Designing an antibody Fv against a Clostridium DUF1540 domain-containing protein

Target, a DUF1540 domain-containing protein from Clostridium: MAKLNCSVKNCTNNYDSYCCINEIKVVGAQASASEATCCENFQESEDAFTNNIQTPNINLSINCEATNCNHNSNCTCEADYVDINGAWAYECGETKCSSFSCK

Starting binder, with VH and VL each numbered sequentially: VH: QVQLVQSGAEVKKPGSSVKVSCKASGGTFSRVLLNWVRQAPGQGLEWMGGIDPTRDRTNYAQKFQGRVTITADKSTSTAYMELSSLRSEDTAVYYCARLGAETEDNYDDRGVWGQGTTVTVSS VL: QSVLTQPPSASGTPGQRVTISCSGSSSIMGYGYLNWYQQLPGTAPKLLIYDDKNRLSGVPDRFSGSKSGTSASLAISGLQSEDEADYYCAALIVRDVLEVFGGGIKLTVL

A model of the two together, with the target as the first chain:
Amino acid sequence: MAKLNCSVKNCTNNYDSYCCINEIKVVGAQASASEATCCENFQESEDAFTNNIQTPNINLSINCEATNCNHNSNCTCEADYVDINGAWAYECGETKCSSFSCK
Amino acid sequence: QVQLVQSGAEVKKPGSSVKVSCKASGGTFSRVLLNWVRQAPGQGLEWMGGIDPTRDRTNYAQKFQGRVTITADKSTSTAYMELSSLRSEDTAVYYCARLGAETEDNYDDRGVWGQGTTVTVSS
Amino acid sequence: QSVLTQPPSASGTPGQRVTISCSGSSSIMGYGYLNWYQQLPGTAPKLLIYDDKNRLSGVPDRFSGSKSGTSASLAISGLQSEDEADYYCAALIVRDVLEVFGGGIKLTVL
């Protein structure tokens, strides 16, 4: 479990920089930098924000395909804190794990 | 660097319409939002509506719904705001503003405002 | 429709630190990227702070933004006479193509 800060407020799962699902997957198996990663669970919201308020999670499970990351152990993120960035993202590829640390 | 140049001042009679243009130079309408914000004399900023040209999505403040139309022409990098059924209380300076995600080409371009267009509604 | 609340005015003397506040509903503040705009008399507004705390290129370090819960603040340290202006907070909800403005605050430098 990790504390997540996610600046991707365009995501239907985002509320106040928290994630409202309890498990995410970071993809980018060949990543050597943060920009080559993204949050697979990103989904652009189509509804008014008042109709989509969900329960935010302070901590969640993070699966991660980026095996070049220092925090990756058996495709699970073991960092205490993870930042997902991509303000104004309209698709998954515009998000990134900014906590990625290349071995 | 992006600049927004708006059309010139207008004097209009009540009941007529005004269409203000906003042309971007030095940039594109990709991954930006274009807002229209007005300011009556001595008053604060009032959001009228905006457009996302990439998503072809437009939204309007409820106060202006039915009277305002916002459009964008990506080929000319020009946005338009048309306000119909003008009243004296529509006298204001009308601004366009461009808000965009950071790219290498817009370090200073993330939030650019036009110079404003004064619209005066009087009989 | 929800609005952002700002005090109508603030003042300070050169060299002081001034904090300008902004508050709104949990939905507006929870889904919005908070922007701060400066408007000098007779001019168009300009962006100072975007996405809650990021300074636009060319904005002095003495300007800083923060947001916590339903409240946000713009802090100006080392106040200068050219900082006398109107300041607006705004919450930008990108997915809805919506920007919700505060009423503005007139900052006077004595």

All structures and binding outcomes here come from computation, not measurement.

Would ordering VH A101K give me a better predicted binder than the starting template?

Result: Yes, a better one. In CDR-H3, alanine rests against target W88, whereas lysine finds no lasting partner in this model. The benefit may be indirect: VH R55 gains hydrogen bonds to target A89 and Y90, although VH D52 loses its bond to Y90. This design becomes the template.

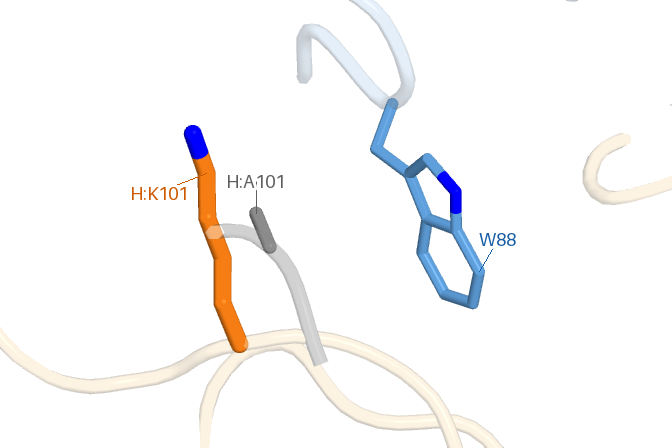
VH A101K beside target W88, with the old side chain gray, the new one orange and the target blue. Throughout, dashed lines are the polar contacts of just the one model drawn; the text follows the consensus of the predictions, so the two can differ.

What verdict would you give VL V94P for binding the target?

Result: Unfavourable; predicted binding goes down. This CDR-L3 valine touches target N10 and W88, while proline keeps only W88. VL D96 also leaves target A48, suggesting that the rigid proline reshapes the loop. Valine stays.

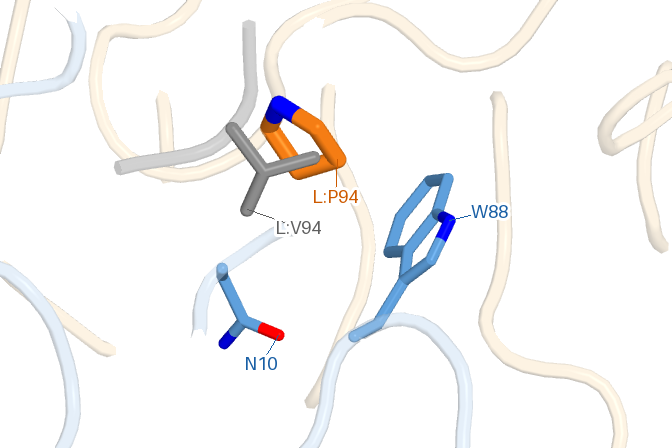
VL V94P with target N10 and W88.

Is the design combining VH G100E and VL I93F a gain, a loss or neutral for binding?

Result: A predicted gain. VH residue 100 only grazes target W88, before and after. In CDR-L3, the broader phenylalanine keeps isoleucine's contact with target F49 and also reaches A48. Elsewhere, VH R31 and VL Y33 gain hydrogen bonds to the target backbone. Neither edit can be credited alone, and both enter the template.

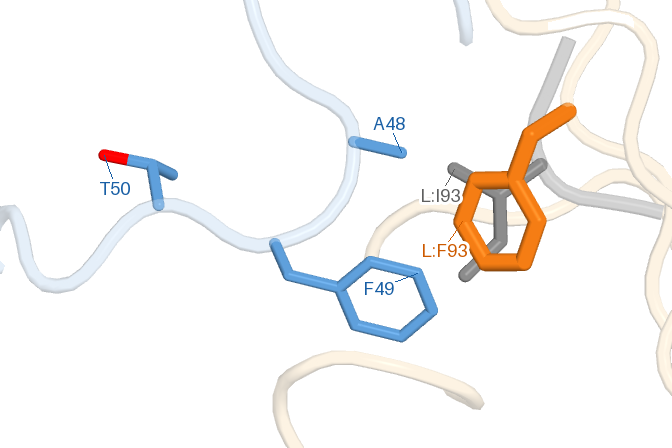
VL I93F with target A48, F49 and T50.

Would VL V94I tighten or loosen the grip on the target?

Result: Loosen it, the model predicts. Isoleucine meets target W88 as valine does, but VH R31, VH K101 and VL Y33 lose hydrogen bonds to the target backbone while other contacts form. The extra bulk may nudge the interface out of position. The template stands.

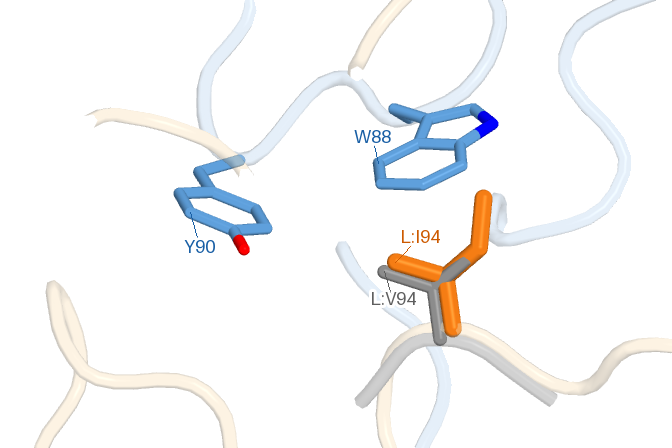
VL V94I with target W88 and Y90.

What does VH K101D do to binding?

Result: It impairs predicted binding. In the current template, lysine lies against target W88 and donates a hydrogen bond to the backbone of target A87. Aspartate keeps the ring contact but cannot donate that bond, and its charge may suit nearby target E94 poorly. Lysine stays.

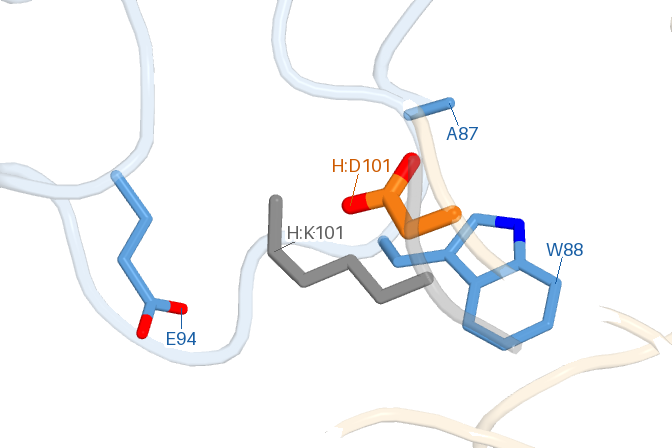
VH K101D with target A87, W88 and E94.

Does VL V94T make this a weaker binder?

Result: No, predicted binding is about unchanged. Threonine has nearly valine's size and branching and preserves the contact with target W88, so shape may matter more here than a purely nonpolar surface. The template keeps valine.

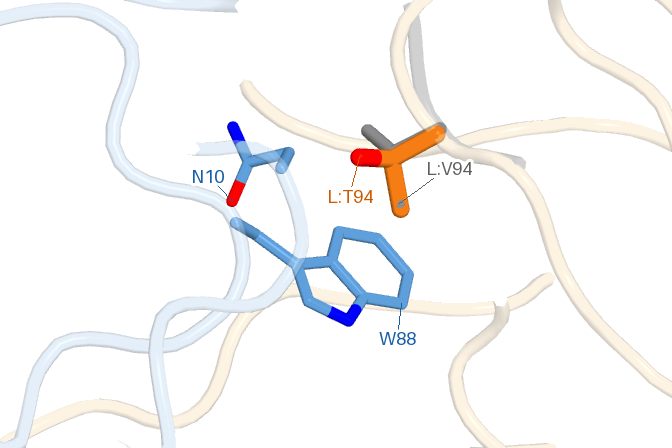
VL V94T with target N10 and W88.

Would ordering VL G30Q with VL R95K give me a better binder than the template?

Result: No, it is predicted to be far worse. The CDR-L1 glycine forms a backbone-to-backbone hydrogen bond with target D16. Glutamine instead leans on target Y15 and D16, and the salt bridge from VL K67 to D16 disappears. In CDR-L3, lysine retains arginine's salt bridge to target E46 but loses the hydrogen bond to its backbone. Either edit could be responsible, and neither is kept.

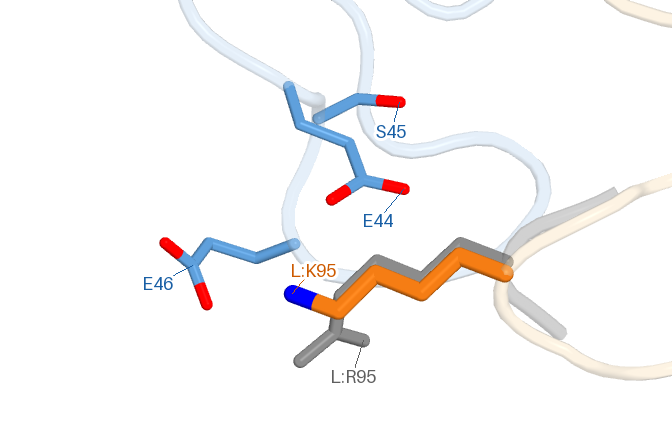
VL R95K with target E44, S45 and E46.

What verdict would you give VH D52F?

Result: Unfavourable; modelled binding falls. This CDR-H2 aspartate accepts a hydrogen bond from target Y90. Phenylalanine trades it for nonpolar contact with target W88 and Y90, apparently a poor exchange, and VH R31 loses its bond to the W88 backbone. Aspartate stays.

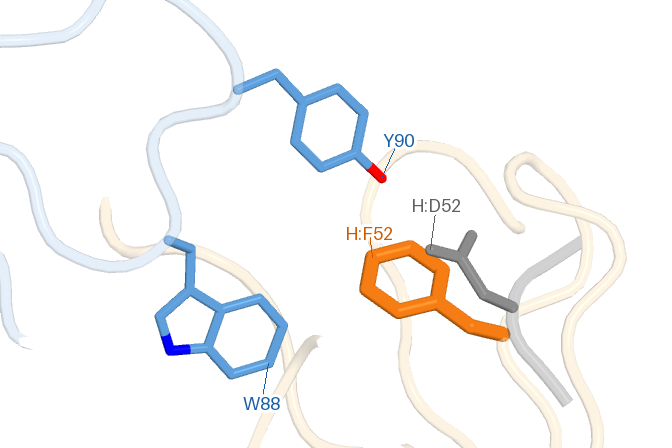
VH D52F with target W88 and Y90.

Would you label VH R55Y a gain, a loss or neutral?

Result: A predicted loss. Both side chains lie against target Y90 from CDR-H2, but only arginine can form the salt bridge with target E44. Losing that charge pair probably contributes, and the template keeps arginine.

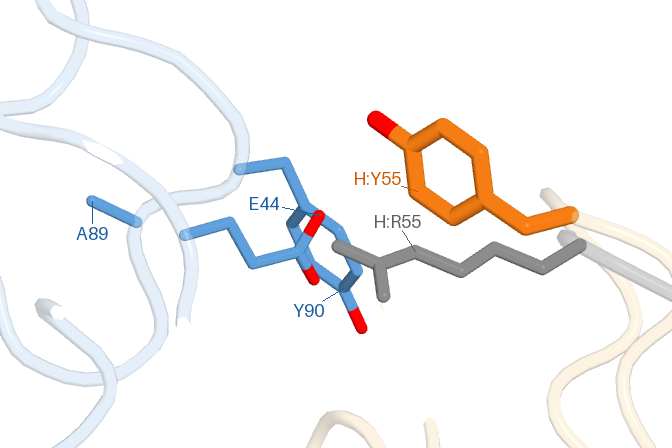
VH R55Y with target E44, A89 and Y90.

Would VH K101L tighten or loosen the grip?

Result: Loosen it greatly, by prediction. Leucine touches target Y90 as well as W88 but gives up lysine's hydrogen bond to the target A87 backbone. Together with the aspartate design, this suggests that a long, positively charged side chain suits the site better than added nonpolar contact does. The edit is dropped.

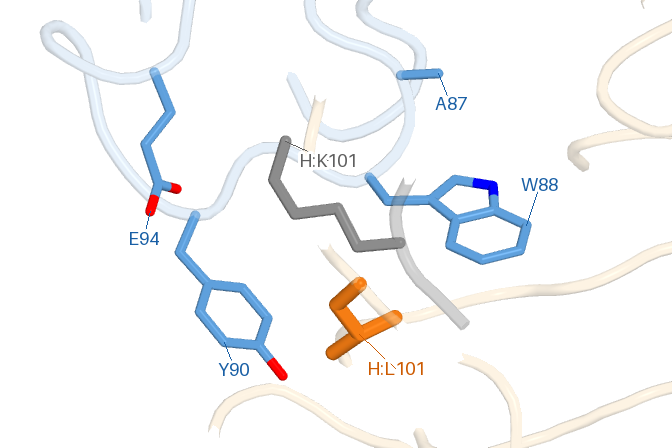
VH K101L with target A87, W88, Y90 and E94.

Does VL Y31R make this a weaker binder?

Result: No, it is predicted to be stronger. In CDR-L1, tyrosine sits against target Y15, while arginine instead hydrogen-bonds to the backbone of target N52. Its reach, and perhaps its charge near an acidic loop, seems to outweigh the lost contacts of VH K101 with target A87 and VL F93 with target F49. This design becomes the template.

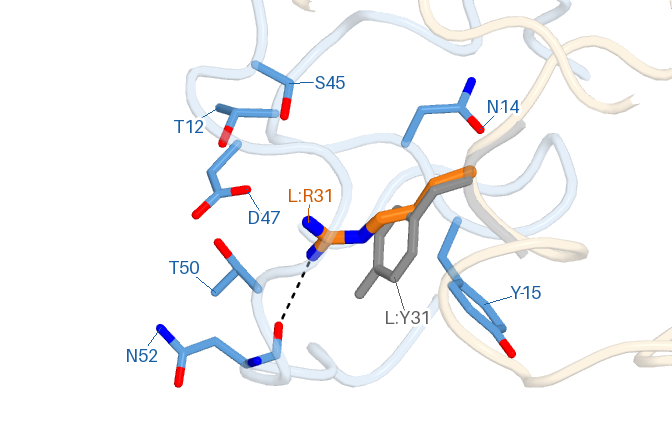
VL Y31R with target residues including Y15, D47 and N52.

What do VH D52N and VL D96N together do to binding?

Result: They impair predicted binding. VH N52 preserves the hydrogen bond to target Y90. In CDR-L3, VL N96 preserves the bond to the target A48 backbone and removes a negative charge near target D47. These local contacts do not explain the decline, though VL K67 does lose its salt bridge to target D16. Neither edit is kept.

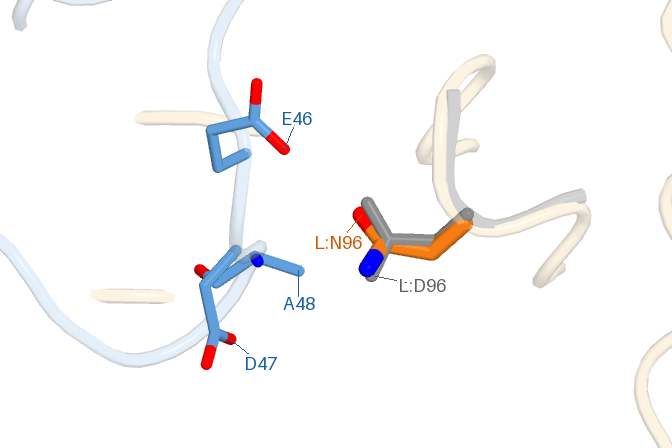
VL D96N with target E46, D47 and A48.

Would ordering VH R110K give me a better binder?

Result: No, a roughly equivalent one is predicted. This CDR-H3 arginine has no consistent target partner, and lysine merely brushes target W88. Keeping the same charge at the edge of the interface plausibly changes little. The template stands.

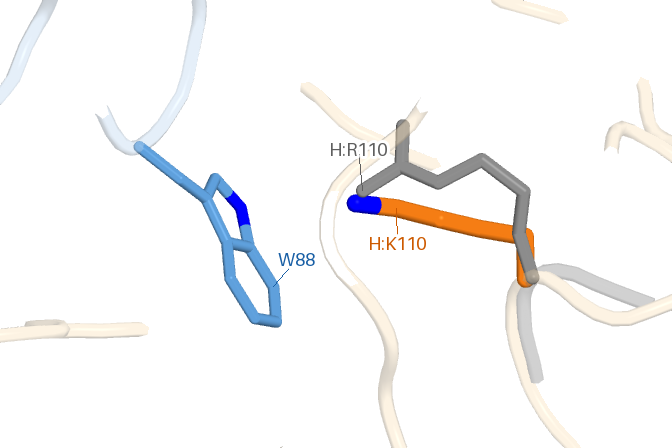
VH R110K with target W88.

What verdict would you give VH L99Y?

Result: Unfavourable; computed binding goes down. Leucine and tyrosine both contact target W88 from CDR-H3. The larger ring may shift that tryptophan, since VH R31 loses its hydrogen bond to the W88 backbone. A new salt bridge between VH K101 and target E94 does not rescue the design, and leucine stays.

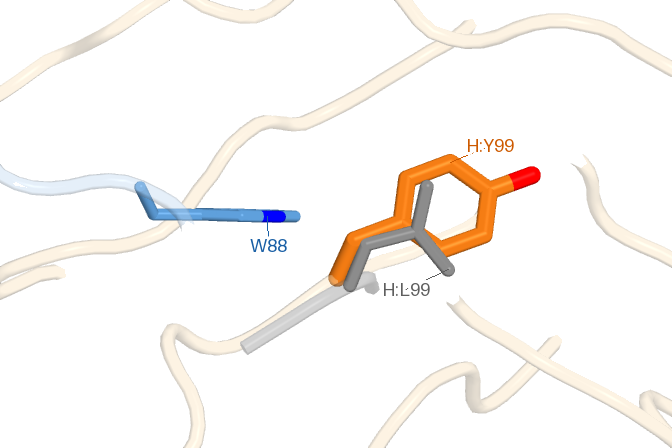
VH L99Y with target W88.

Is VL V94M a gain, a loss or neutral?

Result: A large predicted loss. Methionine still touches target W88, so the contacts offer no clear explanation. Since threonine is tolerated while proline, isoleucine and methionine are not, the site seems to require valine's short, branched shape. Valine stays.

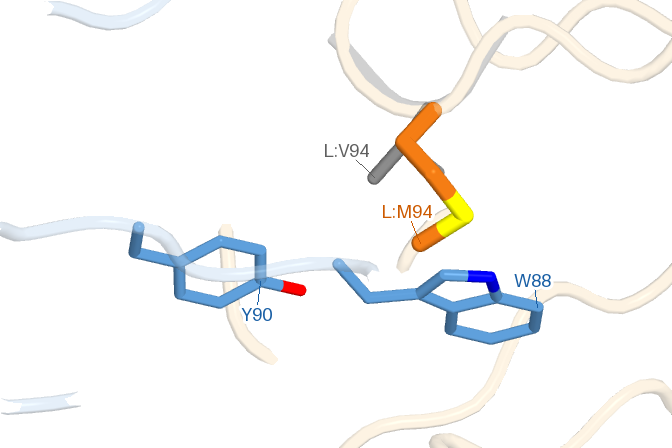
VL V94M with target W88 and Y90.

Would VL Y33W with VL D96Y tighten or loosen the grip?

Result: Loosen it sharply, the model predicts. The CDR-L1 tyrosine hydrogen-bonds to target K9, N10 and W88. Tryptophan remains against target K9, N10 and A87 but makes none of those bonds. VL Y96 swaps aspartate's bond to the target A48 backbone for bonds to target S45 and the D47 backbone. The lost tyrosine network is a plausible cause, but the edits are not tested separately. Both are dropped.

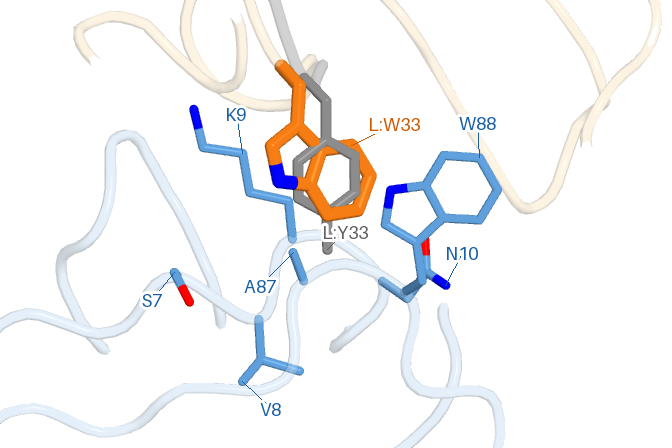
VL Y33W with target residues including K9, N10, A87 and W88.

The best design carries VH G100E, VH A101K, VL Y31R and VL I93F. It has a confidently modelled interface and is predicted to bind far better than the start.

Its sequence: VH: QVQLVQSGAEVKKPGSSVKVSCKASGGTFSRVLLNWVRQAPGQGLEWMGGIDPTRDRTNYAQKFQGRVTITADKSTSTAYMELSSLRSEDTAVYYCARLEKETEDNYDDRGVWGQGTTVTVSS VL: QSVLTQPPSASGTPGQRVTISCSGSSSIMGRGYLNWYQQLPGTAPKLLIYDDKNRLSGVPDRFSGSKSGTSASLAISGLQSEDEADYYCAALFVRDVLEVFGGGIKLTVL

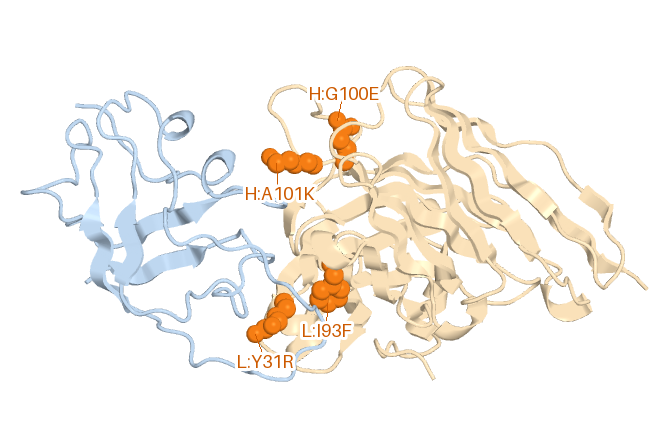
The final complex, with the target pale blue, the binder pale orange and side chains that differ from the start shown as orange spheres.

The predictions favour a close fit around target W88, supplied by VH L33, VH L99, VL L92 and VL V94. Extra bulk fares poorly at VH 99 and VL 94, and the latter prefers valine or threonine. At VH 101, lysine does better than alanine, aspartate or leucine. Beside target Y90, the predictions favour a small hydrogen-bond acceptor at VH 52 and an arginine at VH 55 that pairs with target E44, rather than aromatic replacements.

Along the target's other loops, they favour VL R31 reaching the backbone of target N52. Evidence from paired edits also supports VL F93 alongside VH E100, and keeping the hydrogen bonds of VL G30, Y33, R95 and D96. Avoid trading polar links for larger nonpolar surfaces, since touching more of this target does not reliably improve predicted binding.